The site on the bacterial bifunctional deaminase-reductase C-terminal domain-containing protein from Corynebacterium posed a problem of mixed chemistry. Built mostly from loops, it set prolines, valines and a phenylalanine among acidic and basic side chains, so a binder had to cover nonpolar surface without burying unpaired charges.

Target sequence: MYKWPSIDQLIGPERRNQDDYWVRAVFASTITGSTSVNGRSQDLGNQLDTELLLGLREWAEVIVVGSGTVRAEDYAGVQPTDKKPNPAPLAVMTSSLDFDYDSRFFHDYHVPHLFMVPESSLQDPTNYTKVQKLQAFGEVISTGSGTVRECITTLVNRGFVRISCEGGPSILGGLISANAVDQFYLTIDPTLTNAVESPITRCTSDTTVKHKMRLESSMHCPDSTLFLRYGHPRVNSM

Starting nanobody (VHH): DVQLQESGGGLVQAGGSLRLSCAASGSTLSDYFTGWWRQAPGKEREFVARIRWDGSTYLADSVKGRFTISIDSAENTLALQMNRLKPEDTAVYYCFALGSGWYWGQGTQVTVSS

Modelled complex:
């Protein structure tokens, strides 16, 4: 007999050294590995998946996400909770600095955004007006060469050490290349699709890598939704 | 809005200790992502320590084991206990809070003589 898992069971403990940072990545897909259906992810997962995302946002000090995901999912800023009236900022990775200023991202937020931008984009004079406009909504921060590793390092050096990554595929690809994922959360929507519209991860480097993970939790729901949590073996499994 | 005021800076010999205090008014400080940064002459601002609403702390590698951060909820103050000070710790120390914006104090000078 299947039971509905609790949010605490899904989130689970972080197992970091107190003197280190911790990166959680969270995604949903169909059984067949698509992160979107009809161009959107809103039909994937269930109410408990939404609660998982919100719980990870409450845990986090910063949320890393690509500008493509902000646009495709019509992101607002993280919303306050009773425990956290000042929520985590979104740290948006962008090289083009292109945004829709009429979107919720610029009108429904509660803390300043962080715009994580390659140095080359900041030094390009054609971007000066875009940078000045973004500065009205948050801080524009150089990530050096613009890798995901440099983004994480920059955030850690600013004291943001509980990090949740919400995508998209290229950002996860960068985290994997950096060997930076401490826990990976995958919700499998019980749907077969005959196409993969958007993969969970996309490699953007010349080299592919792979990292074996350890299953920490596998819980399924009465509606056939599956929740998986994998942990990186570098943490003490004992 | 929150307003922040630092105190406790001064001149101290290497190996000595100082305790910085940051008084907050206008809002409850423990509702914020809050901590300390510092800036030495001619250098970029440098993160020092932060404390979060659940009491957990994080300190920069350069100060771990020497500095301690705490909040006194009753006094609505943030403290930075600095022990075994080095000349490299010489800087203006700023407390900060992140909420609807970045809120900074005016800073307090710490000078560590060798």
């Amino acid at each position: 007999m299947y039971k509905w898992p609790s949010i605490d069971q899904l989130i689970g403990p972080e197992r970091r050294n107190q003197d280190d940072y911790w990166v959680r990545a969270v995604f949903a897909s169909t059984i067949t590995g698509s992160t979107s259906v009809n161009g959107r992810s809103q039909d994937l997962g269930n109410q408990l998946d939404t609660e998982l995302l919100l719980g990870l946002r409450e845990w986090a000090e910063v949320i890393v996400v690509g500008s493509g995901t902000v646009r495709a999912e019509d992101y607002a800023g993280v919303q306050p909770t009773d425990k956290k009236p000042n929520p985590a900022p979104l740290a948006v990775m962008t090289s083009s600095l292109d945004f829709d200023y009429d979107s919720r991202f610029f009108h429904d937020y509660h803390v300043p955004h962080l715009f994580m931008v390659p140095e080359s984009s900041l030094q390009d004079p054609t971007n000066y007006t875009k940078v000045q406009k973004l500065q009205a909504f948050g801080e524009v921060i150089s990530t050096g060469s613009g890798t995901v590793r440099e983004c994480i390092t920059t955030l850690v050096n600013r004291g943001f050490v509980r990090i949740s990554c919400e995508g998209g595929p290229s950002i996860l690809g960068g985290l994997i290349s950096a060997n930076a994922v401490d826990q990976f959360y995958l919700t499998i929507d019980p749907t077969l699709t005959n196409a993969v519209e958007s993969p969970i991860t996309r490699c953007t480097s010349d080299t592919t890598v792979k990292h074996k993970m350890r299953l920490e939790s596998s819980m399924h729901c009465p509606d056939s939704t599956l929740f998986l949590r994998y942990g990186h073996p570098r943490v003490n499994s004992m | 809005d929150v307003q922040l005021q630092e105190s406790g800076g001064g001149l101290v010999q290497a190996g000595g200790s100082l305790r910085l205090s940051c008084a907050a008014s206008g809002s409850t400080l423990s509702d914020y992502f809050t901590g300390w940064w510092r800036q030495a002459p001619g250098k970029e601002r440098e993160f020092v320590a932060r404390i979060r609403w659940d009491g957990s702390t994080y300190l920069a590698d350069s100060v771990k084991g020497r500095f301690t951060i705490s909040i006194d909820s009753a006094e609505n103050t943030l403290a930075l206990q600095m022990n075994r000070l080095k000349p490299e710790d010489t800087a203006v120390y700023y407390c900060f809070a992140l909420g609807s914006g970045w809120y900074w104090g005016q800073g307090t000078q710490v000078t560590v003589s060798s």

All structures, and all shifts in binding, came from computation rather than experiment. Residues were numbered sequentially along each chain, not by an antibody scheme. Each trial was made from, and compared with, the best design so far, and its substitutions were kept only where stated.

## Trial 1

Asparagine in place of Asp31, methionine in place of Arg52 and alanine in place of both Leu98 and Gly101 gave far lower predicted affinity. Arg52 had formed a salt bridge with target Glu61, and Leu98 had rested against target Pro89, Pro112 and Phe160. Shortening the leucine may have uncovered that nonpolar patch, but no reliable complex emerged to show it.

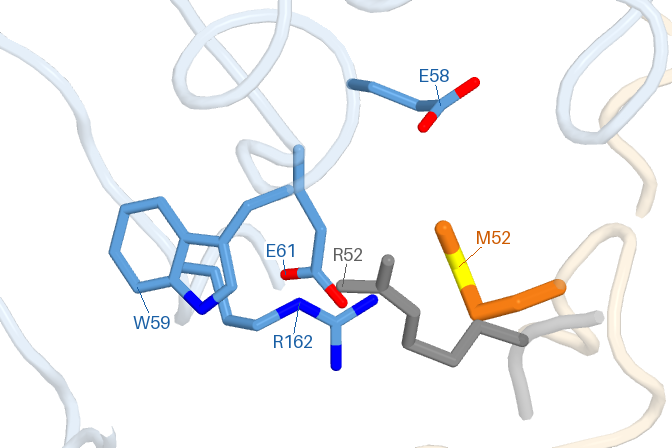
Methionine in place of Arg52 near target Glu58, Trp59, Glu61 and Arg162, with the old side chain gray, the new orange and the target blue. Dashes in these pictures mark polar contacts in a single prediction; the description keeps to bonds found in a majority of the models.

## Trial 2

Tyrosine in place of Gly99 lowered predicted affinity sharply. This CDR3 glycine had grazed target Asn86, His110, Val111 and Pro112, and the variant found no dependable placement. The ring probably lacked room, or the loop needed glycine's backbone freedom.

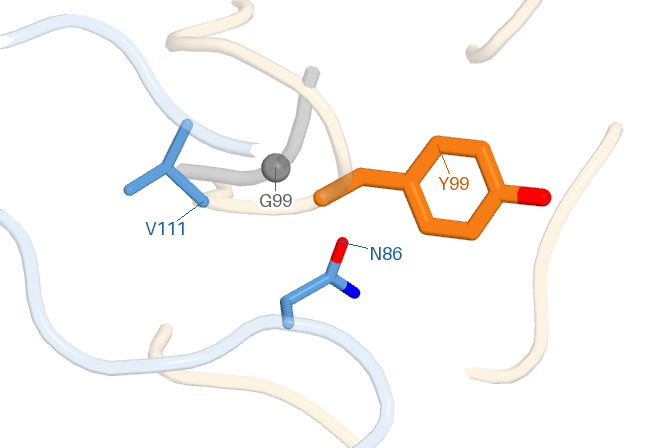
Tyrosine in place of Gly99, overlaid on the earlier pose near target Asn86 and Val111.

## Trial 3

With glutamate in place of Tyr32, serine in place of Arg50, phenylalanine in place of Leu98 and histidine in place of Gly99, predicted affinity was far lower. The binding mode became uncertain. Serine could not reproduce Arg50's salt bridge to target Glu61, though crowding in CDR3 was also plausible.

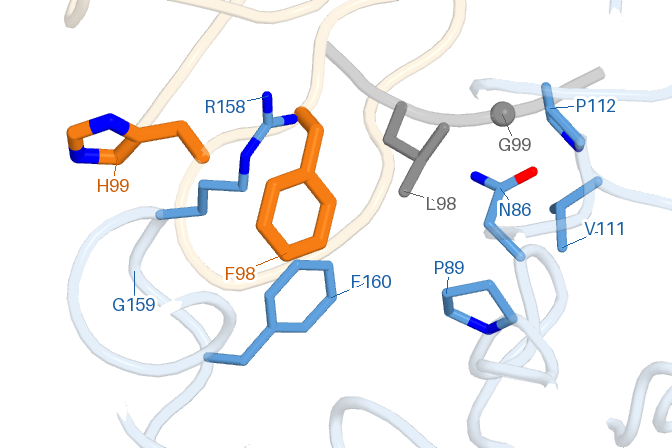
Phenylalanine and histidine in place of Leu98 and Gly99, near target Asn86, Pro89, Pro112 and Phe160.

## Trial 4

Glutamate in place of Gly99 left predicted affinity much lower, with no trustworthy complex. A flexible acid had fared like an aromatic ring, suggesting that the difficulty lay in adding a sizeable side chain of any kind.

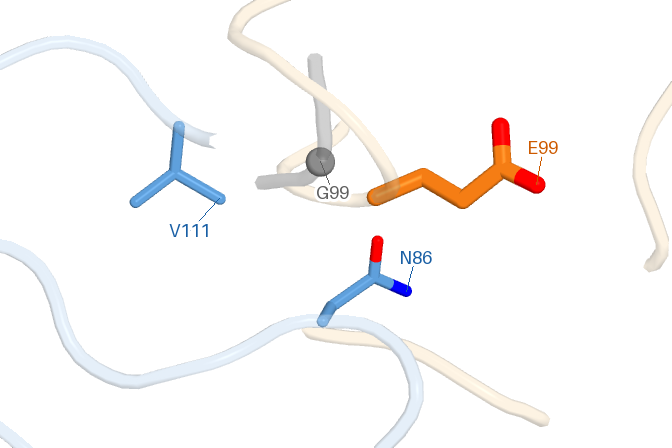
Glutamate in place of Gly99, near target Asn86 and Val111.

## Trial 5

Asparagine in place of Ser56, with arginine in place of Gly99, lowered predicted affinity greatly. Ser56 had only brushed target Arg162. The new geometry was unresolved, but the earlier single substitutions made losing the glycine the likelier cause.

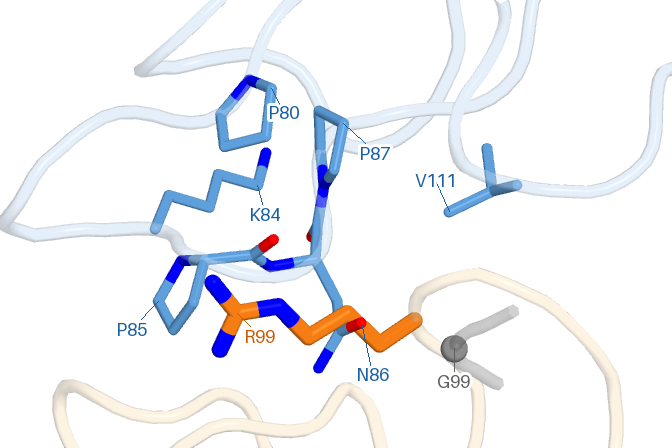
Arginine in place of Gly99, overlaid on the earlier pose near target Lys84, Pro85, Asn86 and Val111.

## Trial 6

Phenylalanine in place of Tyr58 gave higher predicted affinity and was kept. The tyrosine had lain against target Asp19 and Val161, whereas phenylalanine met Val156, Gly159 and Val161. Without its hydroxyl, this CDR2 ring apparently settled onto less polar surface.

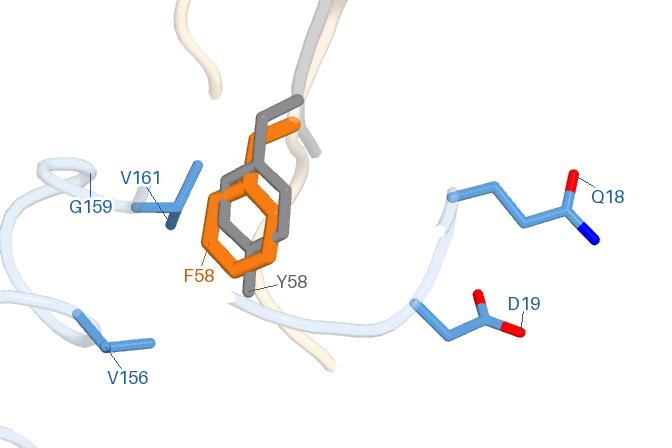
Phenylalanine in place of Tyr58, near target Asp19, Val156, Gly159 and Val161.

## Trial 7

With alanine in place of Asp31 and proline in place of Gly101, predicted affinity was much lower. Asp31 had touched target Pro85 and hydrogen-bonded through its backbone to Asn86, a bond alanine could in principle retain. Proline may have distorted CDR3 beside target Pro112, although the model was too uncertain to tell.

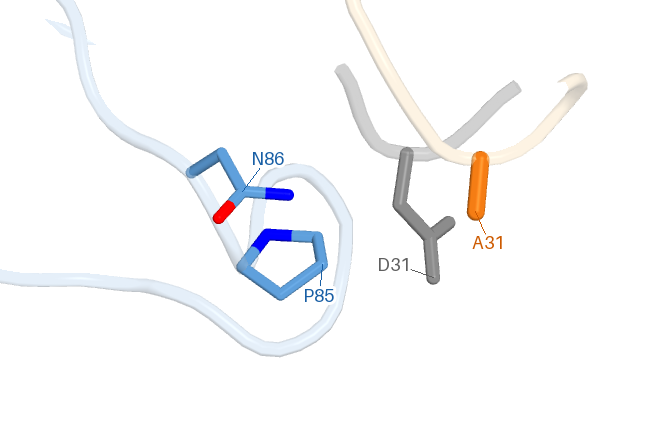
Alanine in place of Asp31, near target Pro85 and Asn86.

## Trial 8

Tyrosine in place of both Arg52 and Trp53, aspartate in place of Phe58 and tryptophan in place of Ser100 yielded far lower predicted affinity and no credible complex. Trp53 had lain along target Lys83 and Lys84, and Phe58 against two target valines. A carboxylate on that nonpolar surface was one of several possible costs.

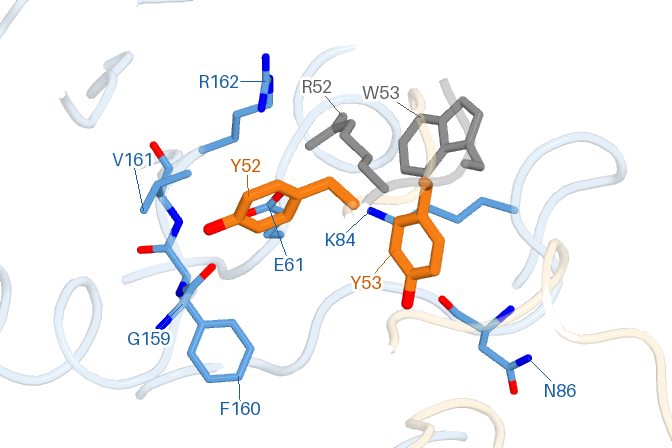
Tyrosines in place of Arg52 and Trp53, overlaid on the earlier pose near target Glu61, Lys84 and Arg162.

## Trial 9

This trial put glutamine in place of Tyr32, tyrosine in place of Arg50, valine in place of Leu98 and methionine in place of Gly99. Predicted affinity was far lower, and the orientation doubtful. Arg50 had bonded to both target Glu61 and the Gly159 backbone, and Tyr32 had covered target Asn86, so several losses may have combined.

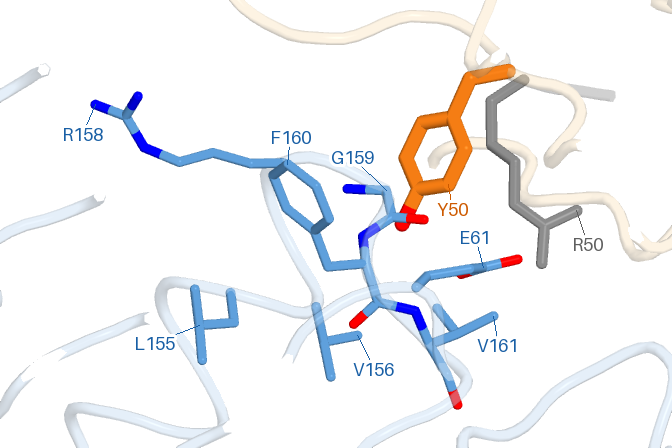
Tyrosine in place of Arg50, overlaid on the earlier pose near target Glu61, Gly159 and Phe160.

## Trial 10

Tryptophan in place of Arg50, asparagine in place of Ser56, aspartate in place of Gly99 and methionine in place of Gly101 lowered predicted affinity steeply. No convincing arrangement emerged. Losing the Arg50 salt bridge or adding bulk to the CDR3 glycines might each have sufficed.

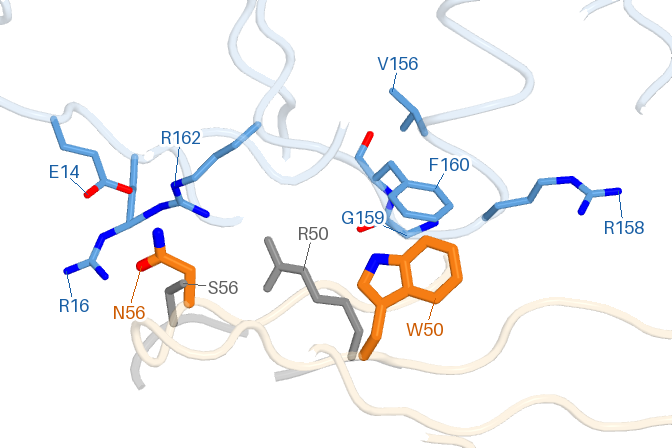
Tryptophan and asparagine in place of Arg50 and Ser56, overlaid on the earlier pose near target Gly159 and Arg162.

## Trial 11

With threonine in place of Arg50, aspartate in place of Arg52, histidine in place of Ser100 and asparagine in place of Trp102, predicted affinity was far lower. Both salt bridges to target Glu61 disappeared, as did Trp102's contacts with target Glu139 and Phe160. The nanobody sat differently, with its Asp52 beside target Glu139, a presumably repulsive pairing.

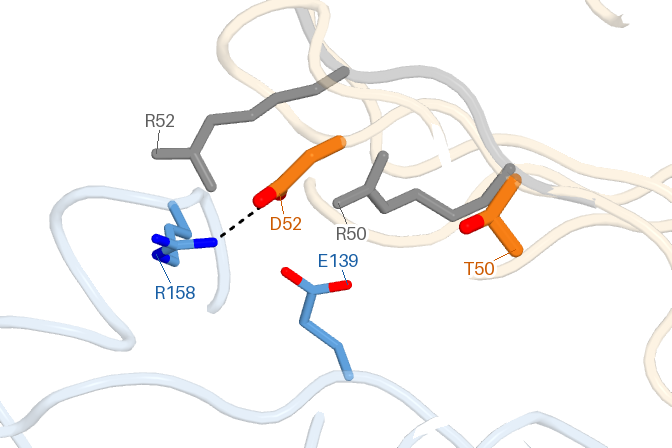
Aspartate and threonine in place of Arg52 and Arg50 near target Glu139 and Arg158, with the old binder overlaid on the new pose.

## Trial 12

Leucine in place of Arg52 and tyrosine in place of Phe58 produced higher predicted affinity, and both were retained. Leucine gave up the salt bridge but still lay against target Glu61 and Arg162, while the restored tyrosine met target Asp19, Val156 and Val161. Since phenylalanine had earlier outperformed tyrosine, the gain plausibly came from removing a positive charge near target Lys84 and Arg162, though leucine was not tested alone.

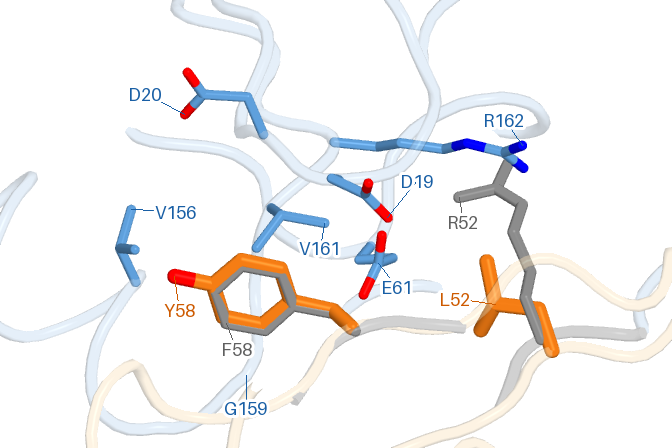
Tyrosine and leucine in place of Phe58 and Arg52, near target Asp19, Glu61, Val161 and Arg162.

## Trial 13

Leucine in place of each of Phe33, Tyr58 and Ser100, with phenylalanine in place of Gly99, gave much lower predicted affinity and an ill-defined complex. The ring of Phe33 had covered target Glu61, Gly159 and Phe160, but its loss could not be separated from the other substitutions.

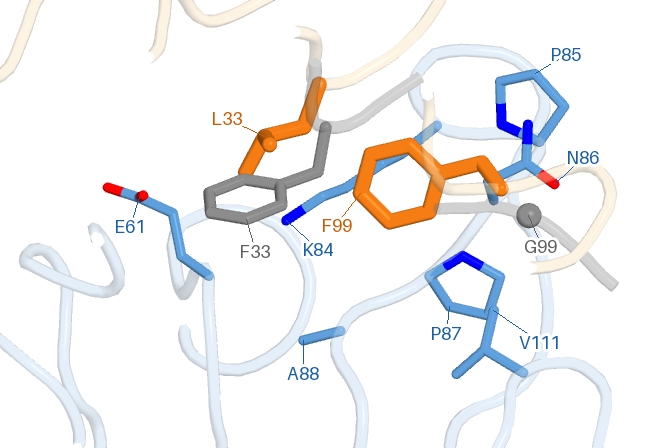
Leucine and phenylalanine in place of Phe33 and Gly99, overlaid on the earlier pose near target Glu61, Asn86 and Val111.

## Trial 14

For glutamine in place of Phe33 and methionine in place of Gly99, predicted affinity was far lower, with no reliable placement. A polar amide may have suited target Phe160 poorly, yet replacing the glycine could have been enough.

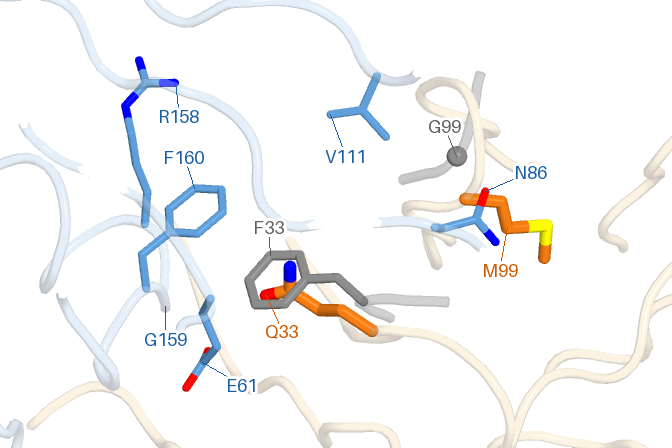
Glutamine and methionine in place of Phe33 and Gly99, overlaid on the earlier pose near target Glu61, Asn86 and Phe160.

## Trial 15

Arginine in place of Tyr58 lowered predicted affinity sharply. Arginine hydrogen-bonded to the backbone of target Asp19, but binder Lys64 lost its own bond there. Contact with target Val156 also vanished, although arginine touched Gly159 and Val161. The site seemingly preferred an uncharged ring.

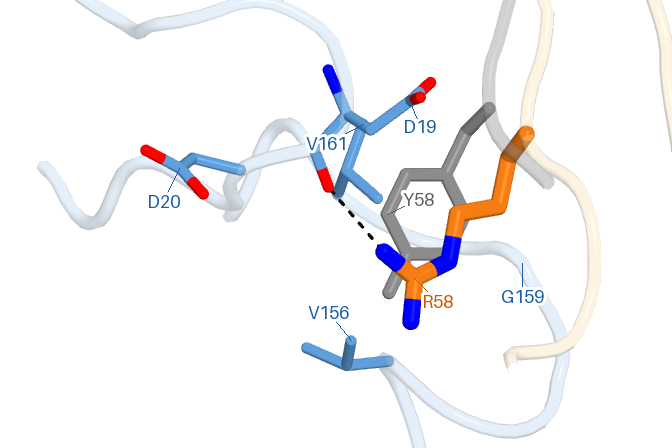
Arginine in place of Tyr58, near target Asp19, Val156, Gly159 and Val161.

## Trial 16

With tryptophan in place of Asp31, serine in place of Leu52, tyrosine in place of Ser56 and leucine in place of Thr57, predicted affinity was higher, and all four were kept. Ser52 traded leucine's packing for a hydrogen bond to target Arg162, and Tyr56 lay against the same arginine. Trp31 preserved the contacts with target Pro85 and Asn86, while Leu57 made no consistent contact. Fuller engagement of Arg162 may have outweighed the lost packing of binder Phe33 and Arg50 against target Gly159, but no substitution was isolated.

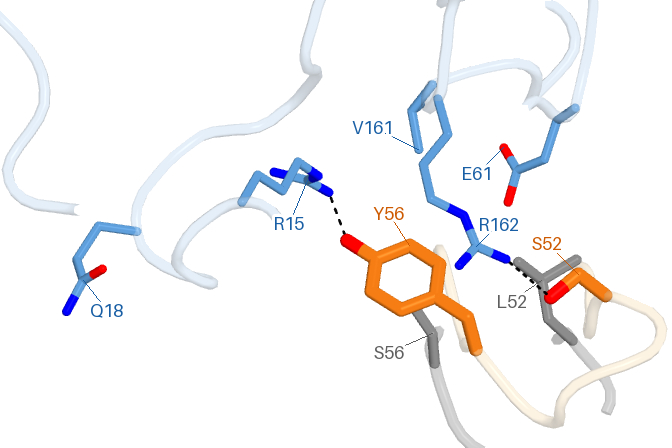
Tyrosine and serine in place of Ser56 and Leu52, near target Gln18, Glu61 and Arg162.

## Trial 17

Aspartate in place of Tyr32 and isoleucine in place of Leu98 left predicted affinity far lower and the binding mode unsettled. Aspartate removed the ring beside target Asn86, and isoleucine, which branches nearer the backbone, may have fitted target Pro89, Pro112 and Phe160 less well.

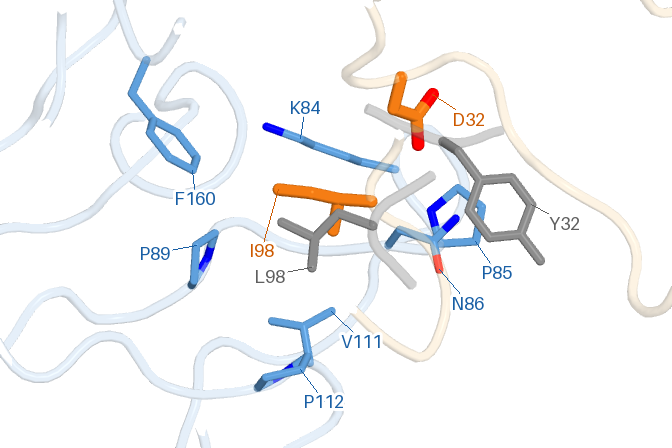
Isoleucine and aspartate in place of Leu98 and Tyr32, near target Asn86, Pro89, Pro112 and Phe160.

## What the predictions favored

The best design overall came from trial 16, with a confidently modelled interface and far higher predicted affinity than the starting nanobody. It differed by Trp31, Ser52, Tyr56 and Leu57.

Final sequence: DVQLQESGGGLVQAGGSLRLSCAASGSTLSWYFTGWWRQAPGKEREFVARISWDGYLYLADSVKGRFTISIDSAENTLALQMNRLKPEDTAVYYCFALGSGWYWGQGTQVTVSS

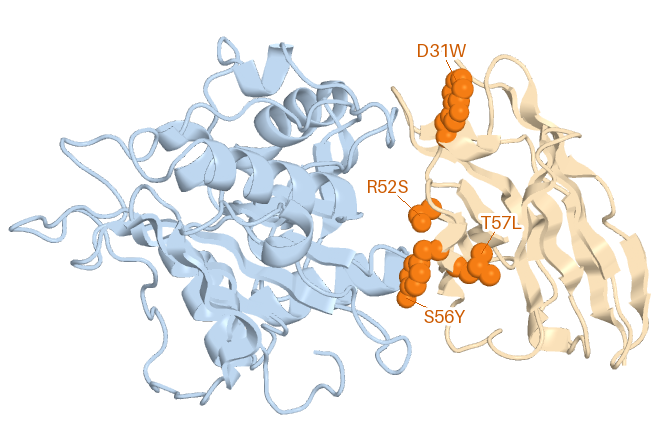
The final complex, with the target pale blue, the binder pale orange and the side chains changed from the start as orange spheres.

The predictions favored a nonpolar core of binder Phe33, Leu98 and Trp102 around target Phe160, flanked by framework Trp37 and Phe47 on target Arg158 and by Tyr32 on target Asn86. Salt bridges joined binder Arg50, Asp54 and Lys64 to target Glu61, Arg162 and Asp20, respectively. None of these positions was varied alone, so their importance was inferred. Near target Arg162, the favored design had an uncharged residue at binder position 52 and an aromatic ring at 56, while position 58 did best with phenylalanine or tyrosine.

The predictions argued against a charge at binder position 58 and, less directly, against replacing Arg50 or Leu98. Most consistently, they favored glycine at position 99, since every variant that replaced it had far lower predicted affinity.